Edits to an antibody Fv modelled against a HypC/HybG/HupF family chaperone

The starting design is an antibody Fv modelled with both chains against a HypC/HybG/HupF family hydrogenase formation chaperone from Candidatus Woesearchaeota.

Target sequence: MCLAIPGRIISISNKEAKADFGGVLRSVRLDFIDAKQGDFVLVHAGFAIAKLEEEEALSSLKTVKEAEERGQR

Starting design: VH: QVQLVQSGPEVKKPGASVKVSCKASGYTFTRHFISWVRQAPGQGLEWLGWILPSKGYTNYAQKFQGRVTMTTDTSTSTASMELRSLRSDDTAVYYCARGYDILELLYSGEPAGTIDPWGQGTLVTVSS VL: DIQMTQSPVSLSASVGDRVTITCRASQSIGSELNWYQQKPGRAPKLLIYYASRLQTGGPSRFSGRGSETEFSLTISSLQPEDFATYYCQQEYDSPLTFGQGTKLEIK

Folding the sequences together gives this model.
């Protein structure tokens, strides 16, 4: 999982969420931040550490996609 | 020039506590995680935990939960790790190491660095 | 916890040899795999991050590849300064875990 990709919260149960990282689902722990379904988060080592505004998250996803198209082989 | 300079070696008895400090320079202290890693003599590397200085968020390896506390002082750019209830098998070199720049992740779209650089290490010896 | 298994545990080789060290993760970690070099009495030094990215200032003879569960570090032509212990490490999930190390010695 690339830490540069923000995750979109899909569902939450207790202090754990499922999040979508550009098409890859991953469990994310919510010990540090309050997040809701639909929020974008940055993840470090399985923990959500920050919420992103939608504009920041979409800009980050666009940058990652452009980098992948440019040089990922 | 990014540097992490650690406190000097310590000799402790079983049951005591030790606090190792790590002074950072040459970068924005609050933008990077700090990890603590140890290495017993002749052994491999063992991660103890990380701290995010800007928020005070910590995560400790389960093995050390309840015995370790990691803190930072942003006014002096210093990270500290305290290990309590020491045992002889806690004898090791303890390292602090800088994690990636969180804000750079937001703007670059590339994977940020990782655990680099490391401090010079602090030998902690626990003997009766 | 994600277990990281390196192979071989030790290796003897000569200057100029091509060497490959492998690292297996007990579950998929994407590409969140780093490689470190450690010389005796010294702190580890980052060589490769994100499976295949050479750290700034690192020698180009080092390369990494792999993803998911299988990773390798290759040294294309060994130099005298490359005899050291090498560790892989995952950064995908806490606790962060290292392989047991591969000691590379002069033959």
């Amino acid at each position: 999982m690339c830490l540069a990709i923000p995750g979109r919260i899909i569902s939450i149960s207790n202090k754990e969420a499922k999040a979508d990282f550009g098409g890859v689902l991953r469990s994310v722990r919510l010990d540090f931040i309050d997040a809701k379904q639909g929020d974008f988060v940055l993840v470090h080592a399985g923990f959500a550490i920050a919420k992103l505004e939608e504009e920041e998250a979409l800009s980050s996803l666009k940058t990652v996609k452009e980098a992948e198209e440019r040089g990922q082989r | 020039q990014v540097q992490l300079v650690q406190s000097g070696p310590e000799v402790k008895k079983p049951g005591a506590s030790v606090k190792v400090s790590c002074k950072a320079s040459g970068y924005t202290f609050t933008r990077h995680f700090i990890s603590w890693v140890r290495q017993a003599p002749g052994q491999g590397l063992e991660w103890l935990g990380w701290i995010l200085p800007s928020k005070g968020y910590t995560n400790y390896a389960q093995k050390f939960q309840g015995r370790v506390t990691m803190t930072t002082d942003t006014s002096t750019s210093t990270a500290s790790m305290e290990l309590r209830s020491l045992r002889s098998d806690d004898t090791a070199v303890y390292y602090c190491a800088r994690g990636y720049d969180i804000l750079e992740l937001l703007y670059s779209g590339e994977p940020a660095g990782t655990i680099d650089p490391w401090g010079q290490g602090t030998l902690v010896t626990v003997s009766s | 916890d994600i277990q990281m298994t390196q192979s071989p545990v030790s290796l003897s080789a000569s200057v100029g040899d091509r060497v490959t060290i492998t690292c297996r993760a007990s579950q998929s970690i994407g590409s969140e795999l780093n490689w470190y070099q450690q010389k005796p009495g010294r702190a580890p030094k980052l060589l490769i991050y994100y499976a295949s990215r050479l750290q700034t200032g690192g020698p180009s003879r080092f390369s990494g590849r792999g993803s998911e569960t299988e990773f390798s570090l290759t040294i294309s032509s060994l130099q005298p300064e490359d005899f050291a212990t090498y560790y892989c490490q995952q950064e995908y999930d806490s606790p962060l875990t290292f392989g047991q190390g591969t000691k590379l010695e002069i033959k």

Numbering runs sequentially along each chain, without an antibody numbering scheme. Heavy-chain F33, W50, Y57 and N59 cover a largely hydrophobic target patch formed by loop residue F32 and strand residues H44, F47 and I49. CDR-H3 reaches from this patch to target L52 and the helical residues L3, A4 and S60. The light chain meets the target's N-terminus, R26 and the backbone of A45. All structures and outcomes are computed rather than measured, with each effect obtained by comparing how a structure prediction model rates the interfaces. Each design is compared with the reference, the best design up to that point.

Design 1 combines heavy-chain W50->R with light-chain Y92->M, and predicted binding is far weaker. In the reference, the CDR-H2 tryptophan lies against target F32, H44 and F47, while the CDR-L3 tyrosine rests on target R26 and hydrogen-bonds to it through its backbone. The variant cannot be placed reliably. A charged arginine probably substitutes poorly for a broad ring on this aromatic patch, although either edit could be responsible.

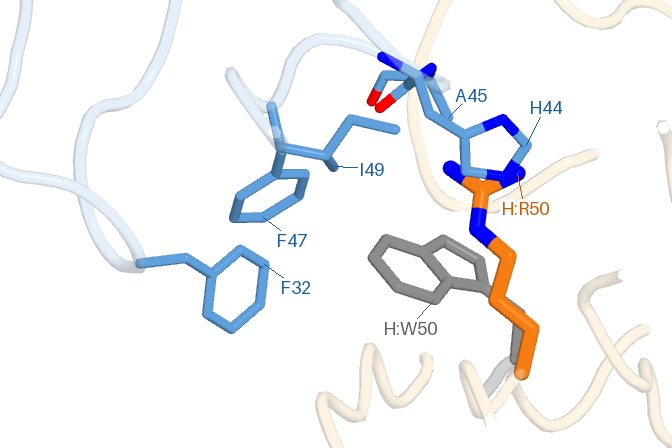
Heavy-chain W50->R is overlaid on the reference pose near target F32, H44 and F47, with the old side chain gray, the new one orange and target residues blue. These views use one predicted model apiece and draw its polar contacts as dashes; the discussion ignores those that don't recur across predictions.

Design 2, with heavy-chain L106->D and light-chain D93->M, underperforms in silico. The CDR-H3 leucine sits against target L52, its backbone hydrogen-bonded to target S60, whereas the CDR-L3 aspartate only grazes the target. No dependable pose emerges, but a short, acidic side chain is plausibly a poor partner for target L52.

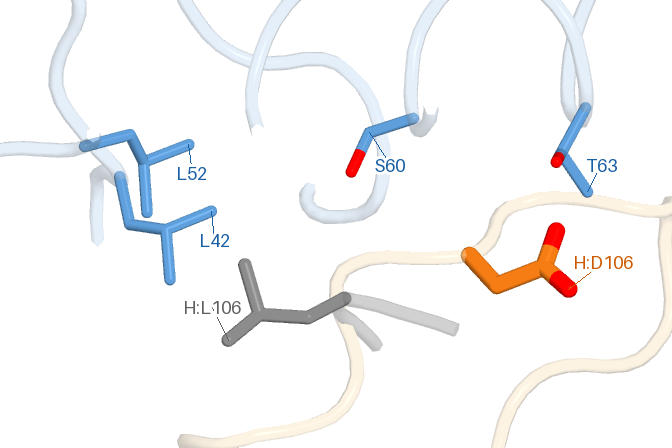
Heavy-chain L106->D is overlaid on the reference pose beside target L42, L52, S60 and T63.

In design 3, heavy-chain Y57->F and light-chain I29->V are predicted to be tolerated, with essentially no change. Without its hydroxyl, the CDR-H2 ring still covers target F32 and I49 and also reaches I33, suggesting that the hydroxyl is dispensable. Light-chain position 29 has no consistent contact in either form. Light-chain R53 gains contact with target R73, while heavy-chain W50 loses target F47 and light-chain S94 loses one hydrogen bond to target A45. The starting design remains the reference.

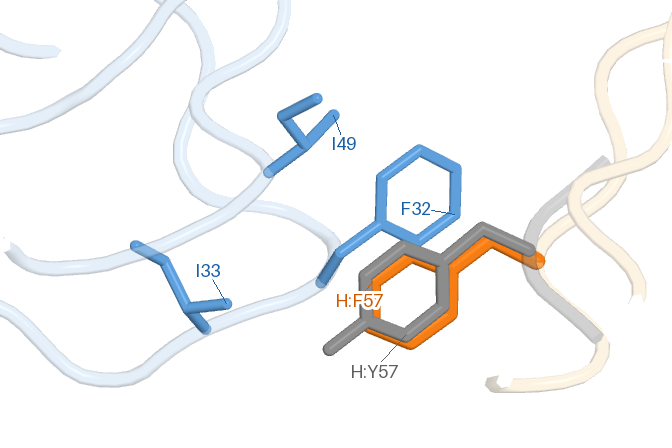
Heavy-chain Y57->F is shown with target F32, I33 and I49.

Design 4 carries heavy-chain Y100->H and L105->A, both in CDR-H3, and the predicted effect is positive. The tyrosine packs against and hydrogen-bonds to target H44, whereas the histidine makes no persistent contact in this model. The alanine keeps the leucine's contact with target A4 but gives up L3. Lost contacts alone do not explain a gain; smaller side chains may let the loop settle more comfortably. Both edits are carried forward in the new reference.

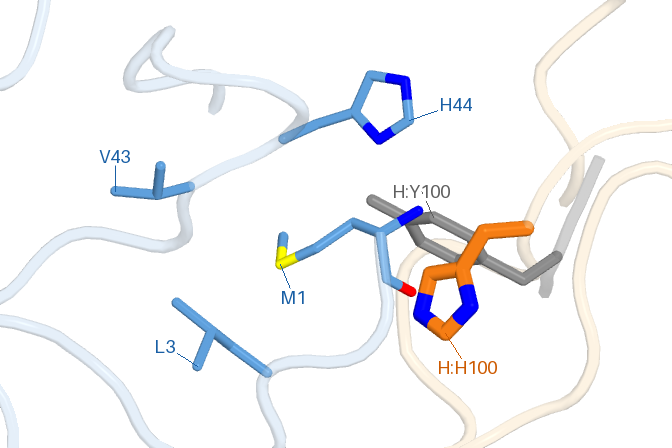
Heavy-chain Y100->H is shown with target M1, L3, V43 and H44.

Design 5 introduces heavy-chain F33->K and W50->V with light-chain Y92->E, and is expected to be a much weaker binder. In the reference, the CDR-H1 phenylalanine covers target H44 and I49, the tryptophan covers the adjoining aromatic surface, and the tyrosine lies along target R26. The model finds no convincing placement for the variant. Removing these rings together probably strips away central packing that a glutamate near an arginine cannot replace.

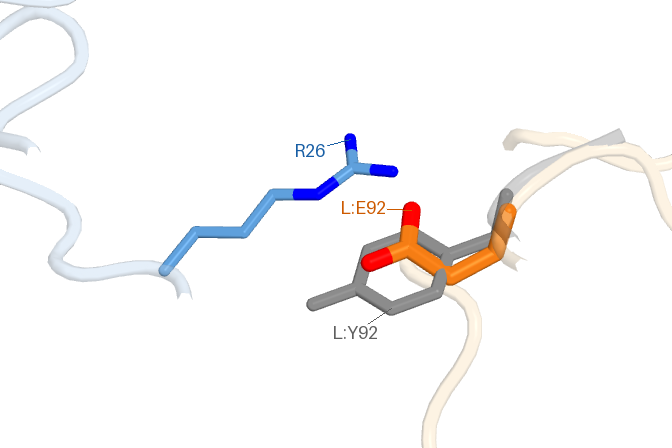
Light-chain Y92->E is overlaid on the reference pose next to target R26.

With heavy-chain H100->M and Y107->N, design 6 has weaker predicted binding. Methionine reaches target M1 and H44, where histidine has no regular partner, and asparagine loses the tyrosine's faint contact with target E56 and T63. The pose shifts, separating heavy-chain Y57 from target I49 and heavy-chain A105 from target A4. The added local packing may come at the expense of the wider fit.

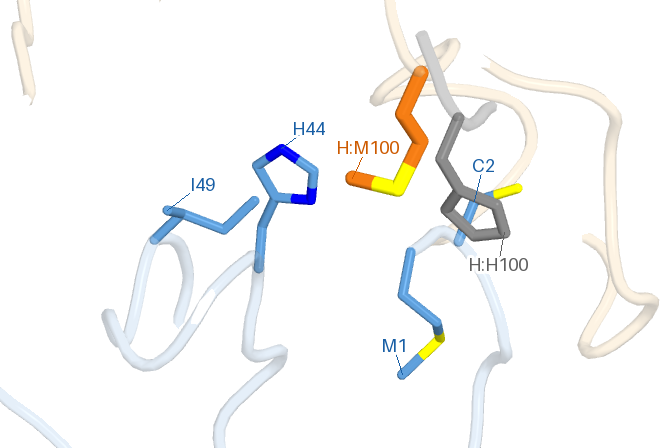
Heavy-chain H100->M is shown with target M1, C2, H44 and I49.

Heavy-chain W50->N and L103->Q, paired in design 7, are predicted to be severely damaging. The CDR-H3 leucine only brushes target L42, while the tryptophan spans target F32, H44 and F47. The variant's pose is uncertain, but the tryptophan is the likelier loss, since a small polar amide cannot cover the same surface.

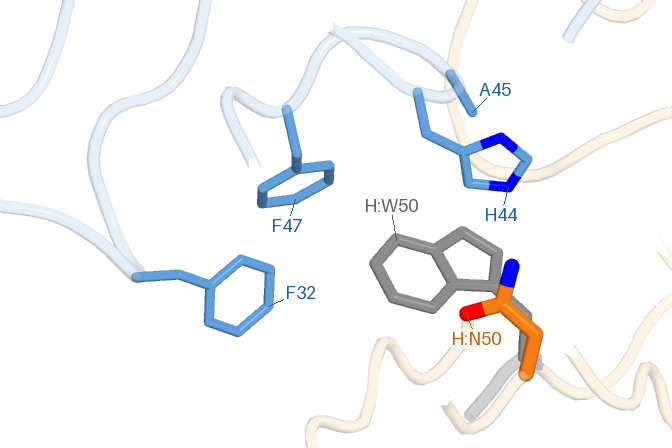
Heavy-chain W50->N is overlaid on the reference pose among target F32, H44, A45 and F47.

Design 8 pairs heavy-chain Y107->F with light-chain Y50->W, and the predicted effect is negative. Phenylalanine retains a slight contact with target T63 but not E56. In CDR-L2, tryptophan meets target C2, whereas the reference tyrosine has no stable contact. Light-chain E32 gains a hydrogen bond to the target C2 backbone, but heavy-chain W50 loses target F47. The new N-terminal contacts apparently do not offset the other changes.

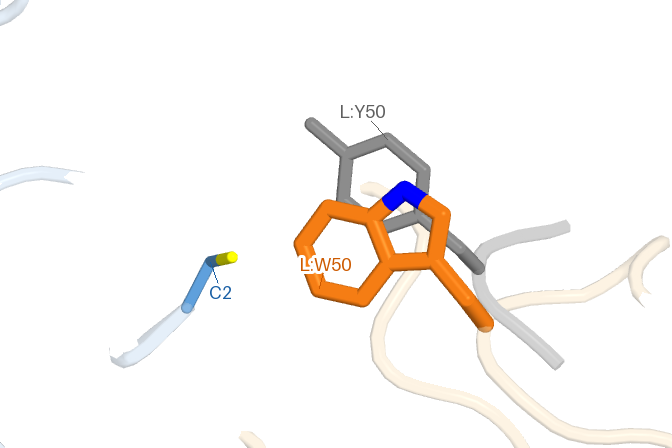
Light-chain Y50->W is shown beside target C2.

For design 9, with heavy-chain F33->N and S108->T, predicted binding is much weaker. The CDR-H3 serine merely skims target T63, while the phenylalanine rests on target H44 and I49. With no trustworthy pose the cause is uncertain, though asparagine would offer those residues little nonpolar surface.

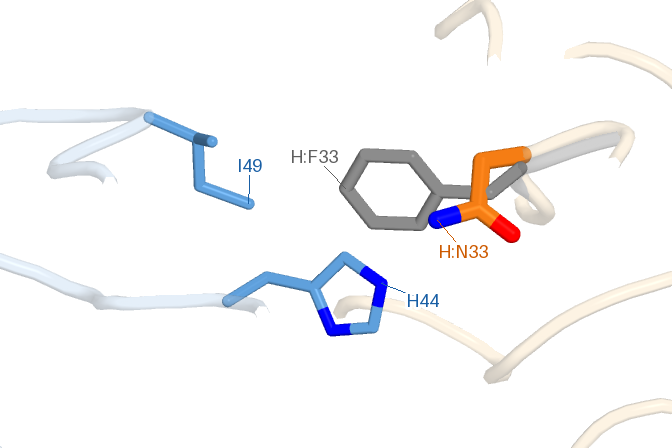
Heavy-chain F33->N is shown with target H44 and I49.

Design 10 makes the heavy-chain edits A105->L and S108->V and underperforms by a wide margin in silico. The restored leucine lies against target L42 instead of A4, the alanine's partner. Valine exchanges the serine's marginal contact with target T63 for equally marginal ones with A4 and V64. Added bulk may disturb how CDR-H3 sits against the target helices.

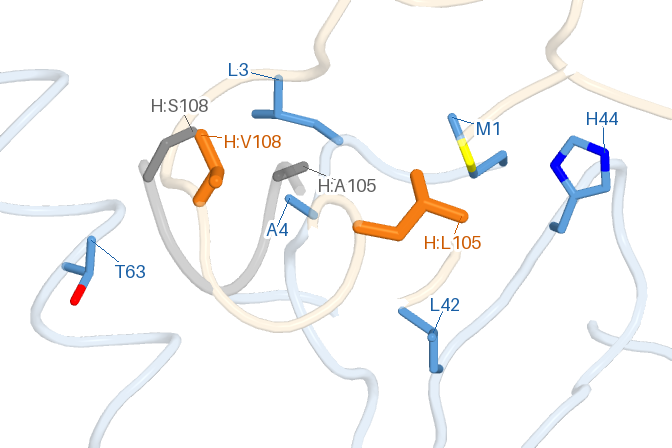
Heavy-chain A105->L and S108->V are shown with target L3, A4, L42 and T63.

In design 11, heavy-chain Y107->L and light-chain L96->N have a strongly negative predicted effect. Both original residues touch the target only lightly, the tyrosine at E56 and T63 and the CDR-L3 leucine at A45. The variant has no reliable pose, and such slight contacts do not explain the loss. Either residue might help to support the shape of the binding loops.

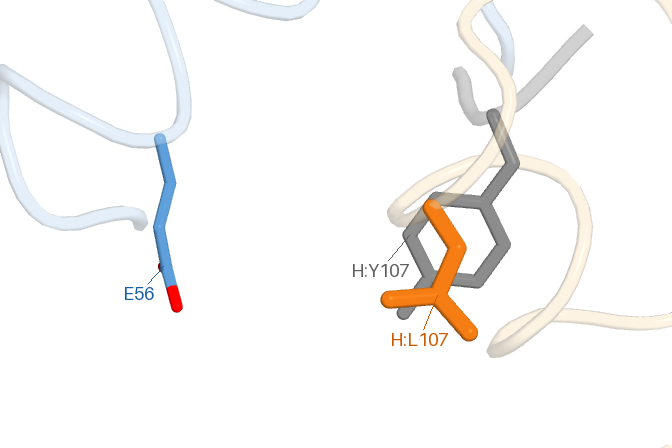
Heavy-chain Y107->L is shown near target E56.

Design 12 combines heavy-chain L52->F and S108->G with light-chain S94->A, and is expected to be a far weaker binder. The heavy-chain leucine and serine just reach target I49 and T63, respectively. Light-chain S94 is more engaged, touching target F47 and hydrogen-bonding to the target A45 backbone through both its backbone and its side chain. Alanine cannot make the side-chain bond, but the variant's placement is unresolved and the edits cannot be separated.

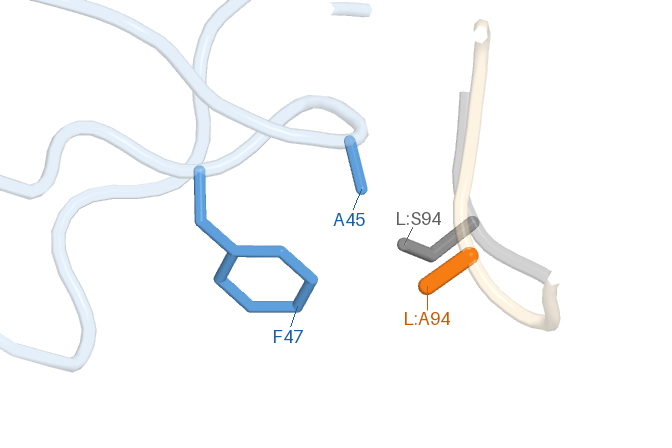
Light-chain S94->A is shown with target A45 and F47.

Heavy-chain G109->L and light-chain Y50->F, in design 13, are predicted to be highly damaging. The CDR-H3 glycine lightly contacts target A4, T63, V64 and A67, and leucine packs against T63 and A67. Phenylalanine gains a contact with target L3 that the tyrosine lacks. These gains do not account for the outcome; glycine may permit a close approach or a backbone shape that leucine hinders.

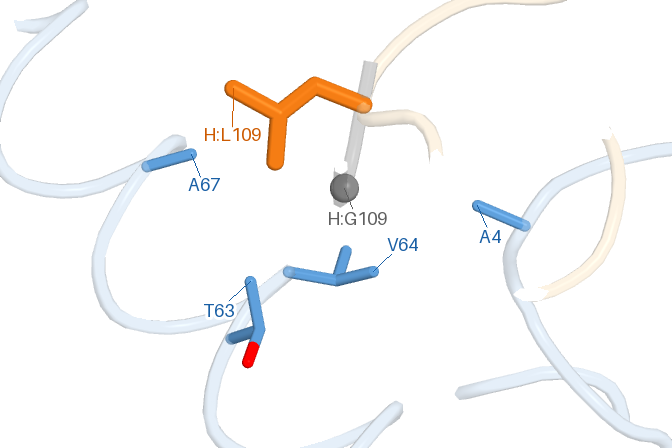
Heavy-chain G109->L is shown with target A4, T63, V64 and A67.

Design 14 joins heavy-chain A105->L to S108->G, and predicted binding is far weaker. Leucine trades the alanine's packing against target A4 for glancing contacts with L3, A4 and L42, and glycine loses the serine's slight contact with target T63. Together with design 10, this suggests that leucine fits poorly here, although both designs also remove heavy-chain S108, which may matter in itself.

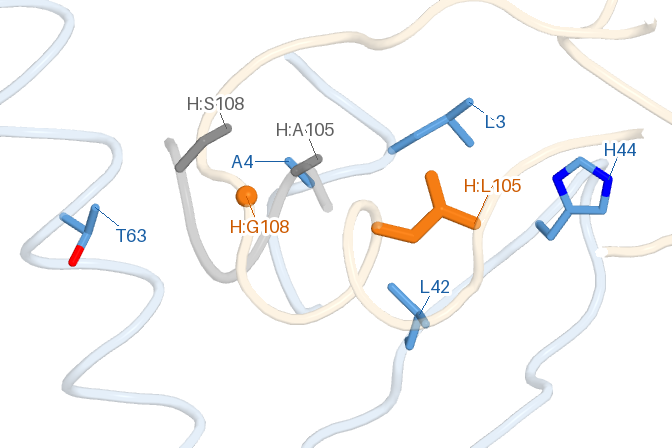
Heavy-chain A105->L and S108->G are shown with target L3, A4, L42, H44 and T63.

With heavy-chain L52->V and Y107->F, design 15 underperforms greatly in silico. The CDR-H2 leucine is at the fringe of target I49 and the tyrosine at the fringe of target E56 and T63. The variant yields no credible pose, so contacts leave the result unexplained. Each replacement of heavy-chain Y107 accompanies a predicted loss, though always alongside another edit.

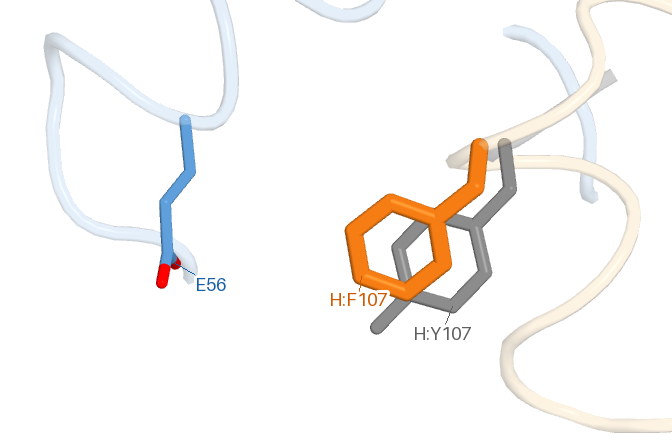
Heavy-chain Y107->F is shown near target E56.

Design 16 contains heavy-chain L103->P and light-chain Y92->R, and the predicted effect is negative. Proline drops the leucine's slight contact with target L42, and heavy-chain A105 loses target A4. Arginine preserves the tyrosine's packing and backbone hydrogen bond with target R26 and adds a backbone bond to target G46, but it brings two positive charges together. Repulsion or a constrained CDR-H3 may outweigh the gains, which include a salt bridge from light-chain D93 to target R26.

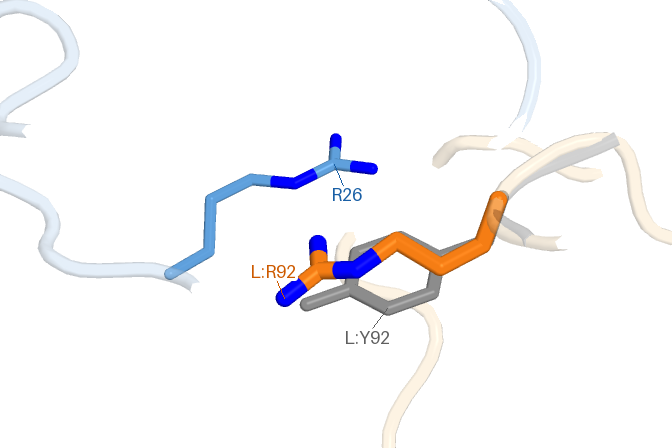
Light-chain Y92->R is shown beside target R26.

Design 17 combines heavy-chain L106->R and I115->S with light-chain D93->N, and is expected to be a stronger binder. In the reference, the leucine contacts target P6, L42, L52 and S60. Arginine keeps target L42 and L52, hydrogen-bonds to S60 and forms a salt bridge with E56. Its long hydrocarbon stem and charged tip seem suited to a hydrophobic surface bordered by an acid, which also fits the result for aspartate in design 2.

The other edits may contribute too. Heavy-chain position 115 has no lasting contact before or after, and light-chain N93 stays loosely near target A45 and G46 while leaving R26. Light-chain Y92 gains a backbone hydrogen bond with target G46 and light-chain L96 settles against target A45, while heavy-chain W50 and I102 lose target F47 and I49, respectively. This design replaces design 4 as the reference, with all three edits retained.

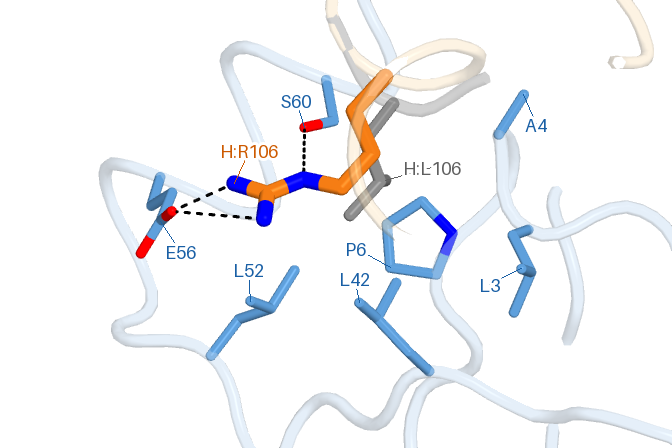
Heavy-chain L106->R is shown with target P6, L42, L52, E56 and S60.

In design 18, heavy-chain N59->S and E110->Q are predicted to be advantageous. The CDR-H2 serine touches target F47, as the asparagine does. In CDR-H3, glutamine replaces the glutamate's packing against target A67 with light contacts to A4, A67 and R73. Heavy-chain W50 regains target F47, while heavy-chain Y57 loses target I33. The smaller serine may leave the tryptophan more room, although removing the glutamate's charge could also matter. Both edits are kept.

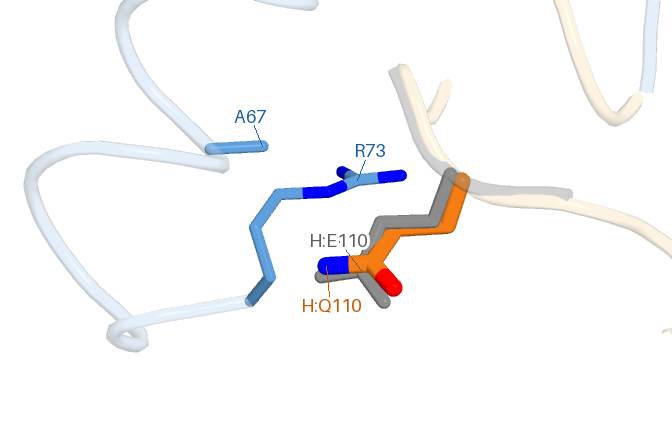
Heavy-chain E110->Q is shown with target A67 and R73.

Design 18 is the best overall, with a confidently modelled interface and far stronger predicted binding than the starting design. It carries heavy-chain N59->S, Y100->H, L105->A, L106->R, E110->Q and I115->S, and light-chain D93->N.

Final design: VH: QVQLVQSGPEVKKPGASVKVSCKASGYTFTRHFISWVRQAPGQGLEWLGWILPSKGYTSYAQKFQGRVTMTTDTSTSTASMELRSLRSDDTAVYYCARGHDILEARYSGQPAGTSDPWGQGTLVTVSS VL: DIQMTQSPVSLSASVGDRVTITCRASQSIGSELNWYQQKPGRAPKLLIYYASRLQTGGPSRFSGRGSETEFSLTISSLQPEDFATYYCQQEYNSPLTFGQGTKLEIK

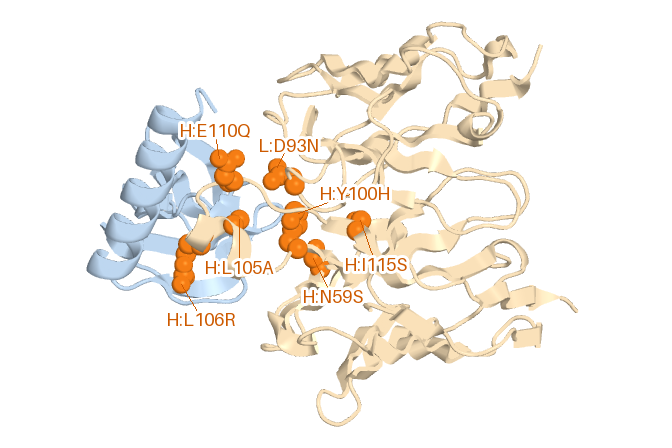
The whole final complex is shown with the target pale blue, the binder pale orange and side chains that differ from the start as orange spheres.

Against this target, the predictions favor aromatic side chains at heavy-chain positions 33, 50 and 57 over target F32, H44, F47 and I49, with a small heavy-chain S59 alongside. In CDR-H3 they favor heavy-chain H100 and A105 as a pair, which in the final model cover target L3, A4 and H44, and a long, positive heavy-chain R106 that crosses target L42 and L52 to reach E56. Around target R26, the favored arrangement is a salt bridge from light-chain E32, ring packing from light-chain Y92 and a hydrogen bond from light-chain N93, with the CDR-L3 backbone bonded to target A45 and G46.

The predictions disfavor polar or charged replacements for heavy-chain F33 and W50, an acid at heavy-chain position 106, a positive charge beside target R26, and added bulk at heavy-chain positions 105 and 109. They also favor leaving heavy-chain L52, L103, Y107 and S108 and light-chain Y50 unchanged, despite their modest contacts. Because every design changes several residues at once, these preferences for individual positions remain inferences.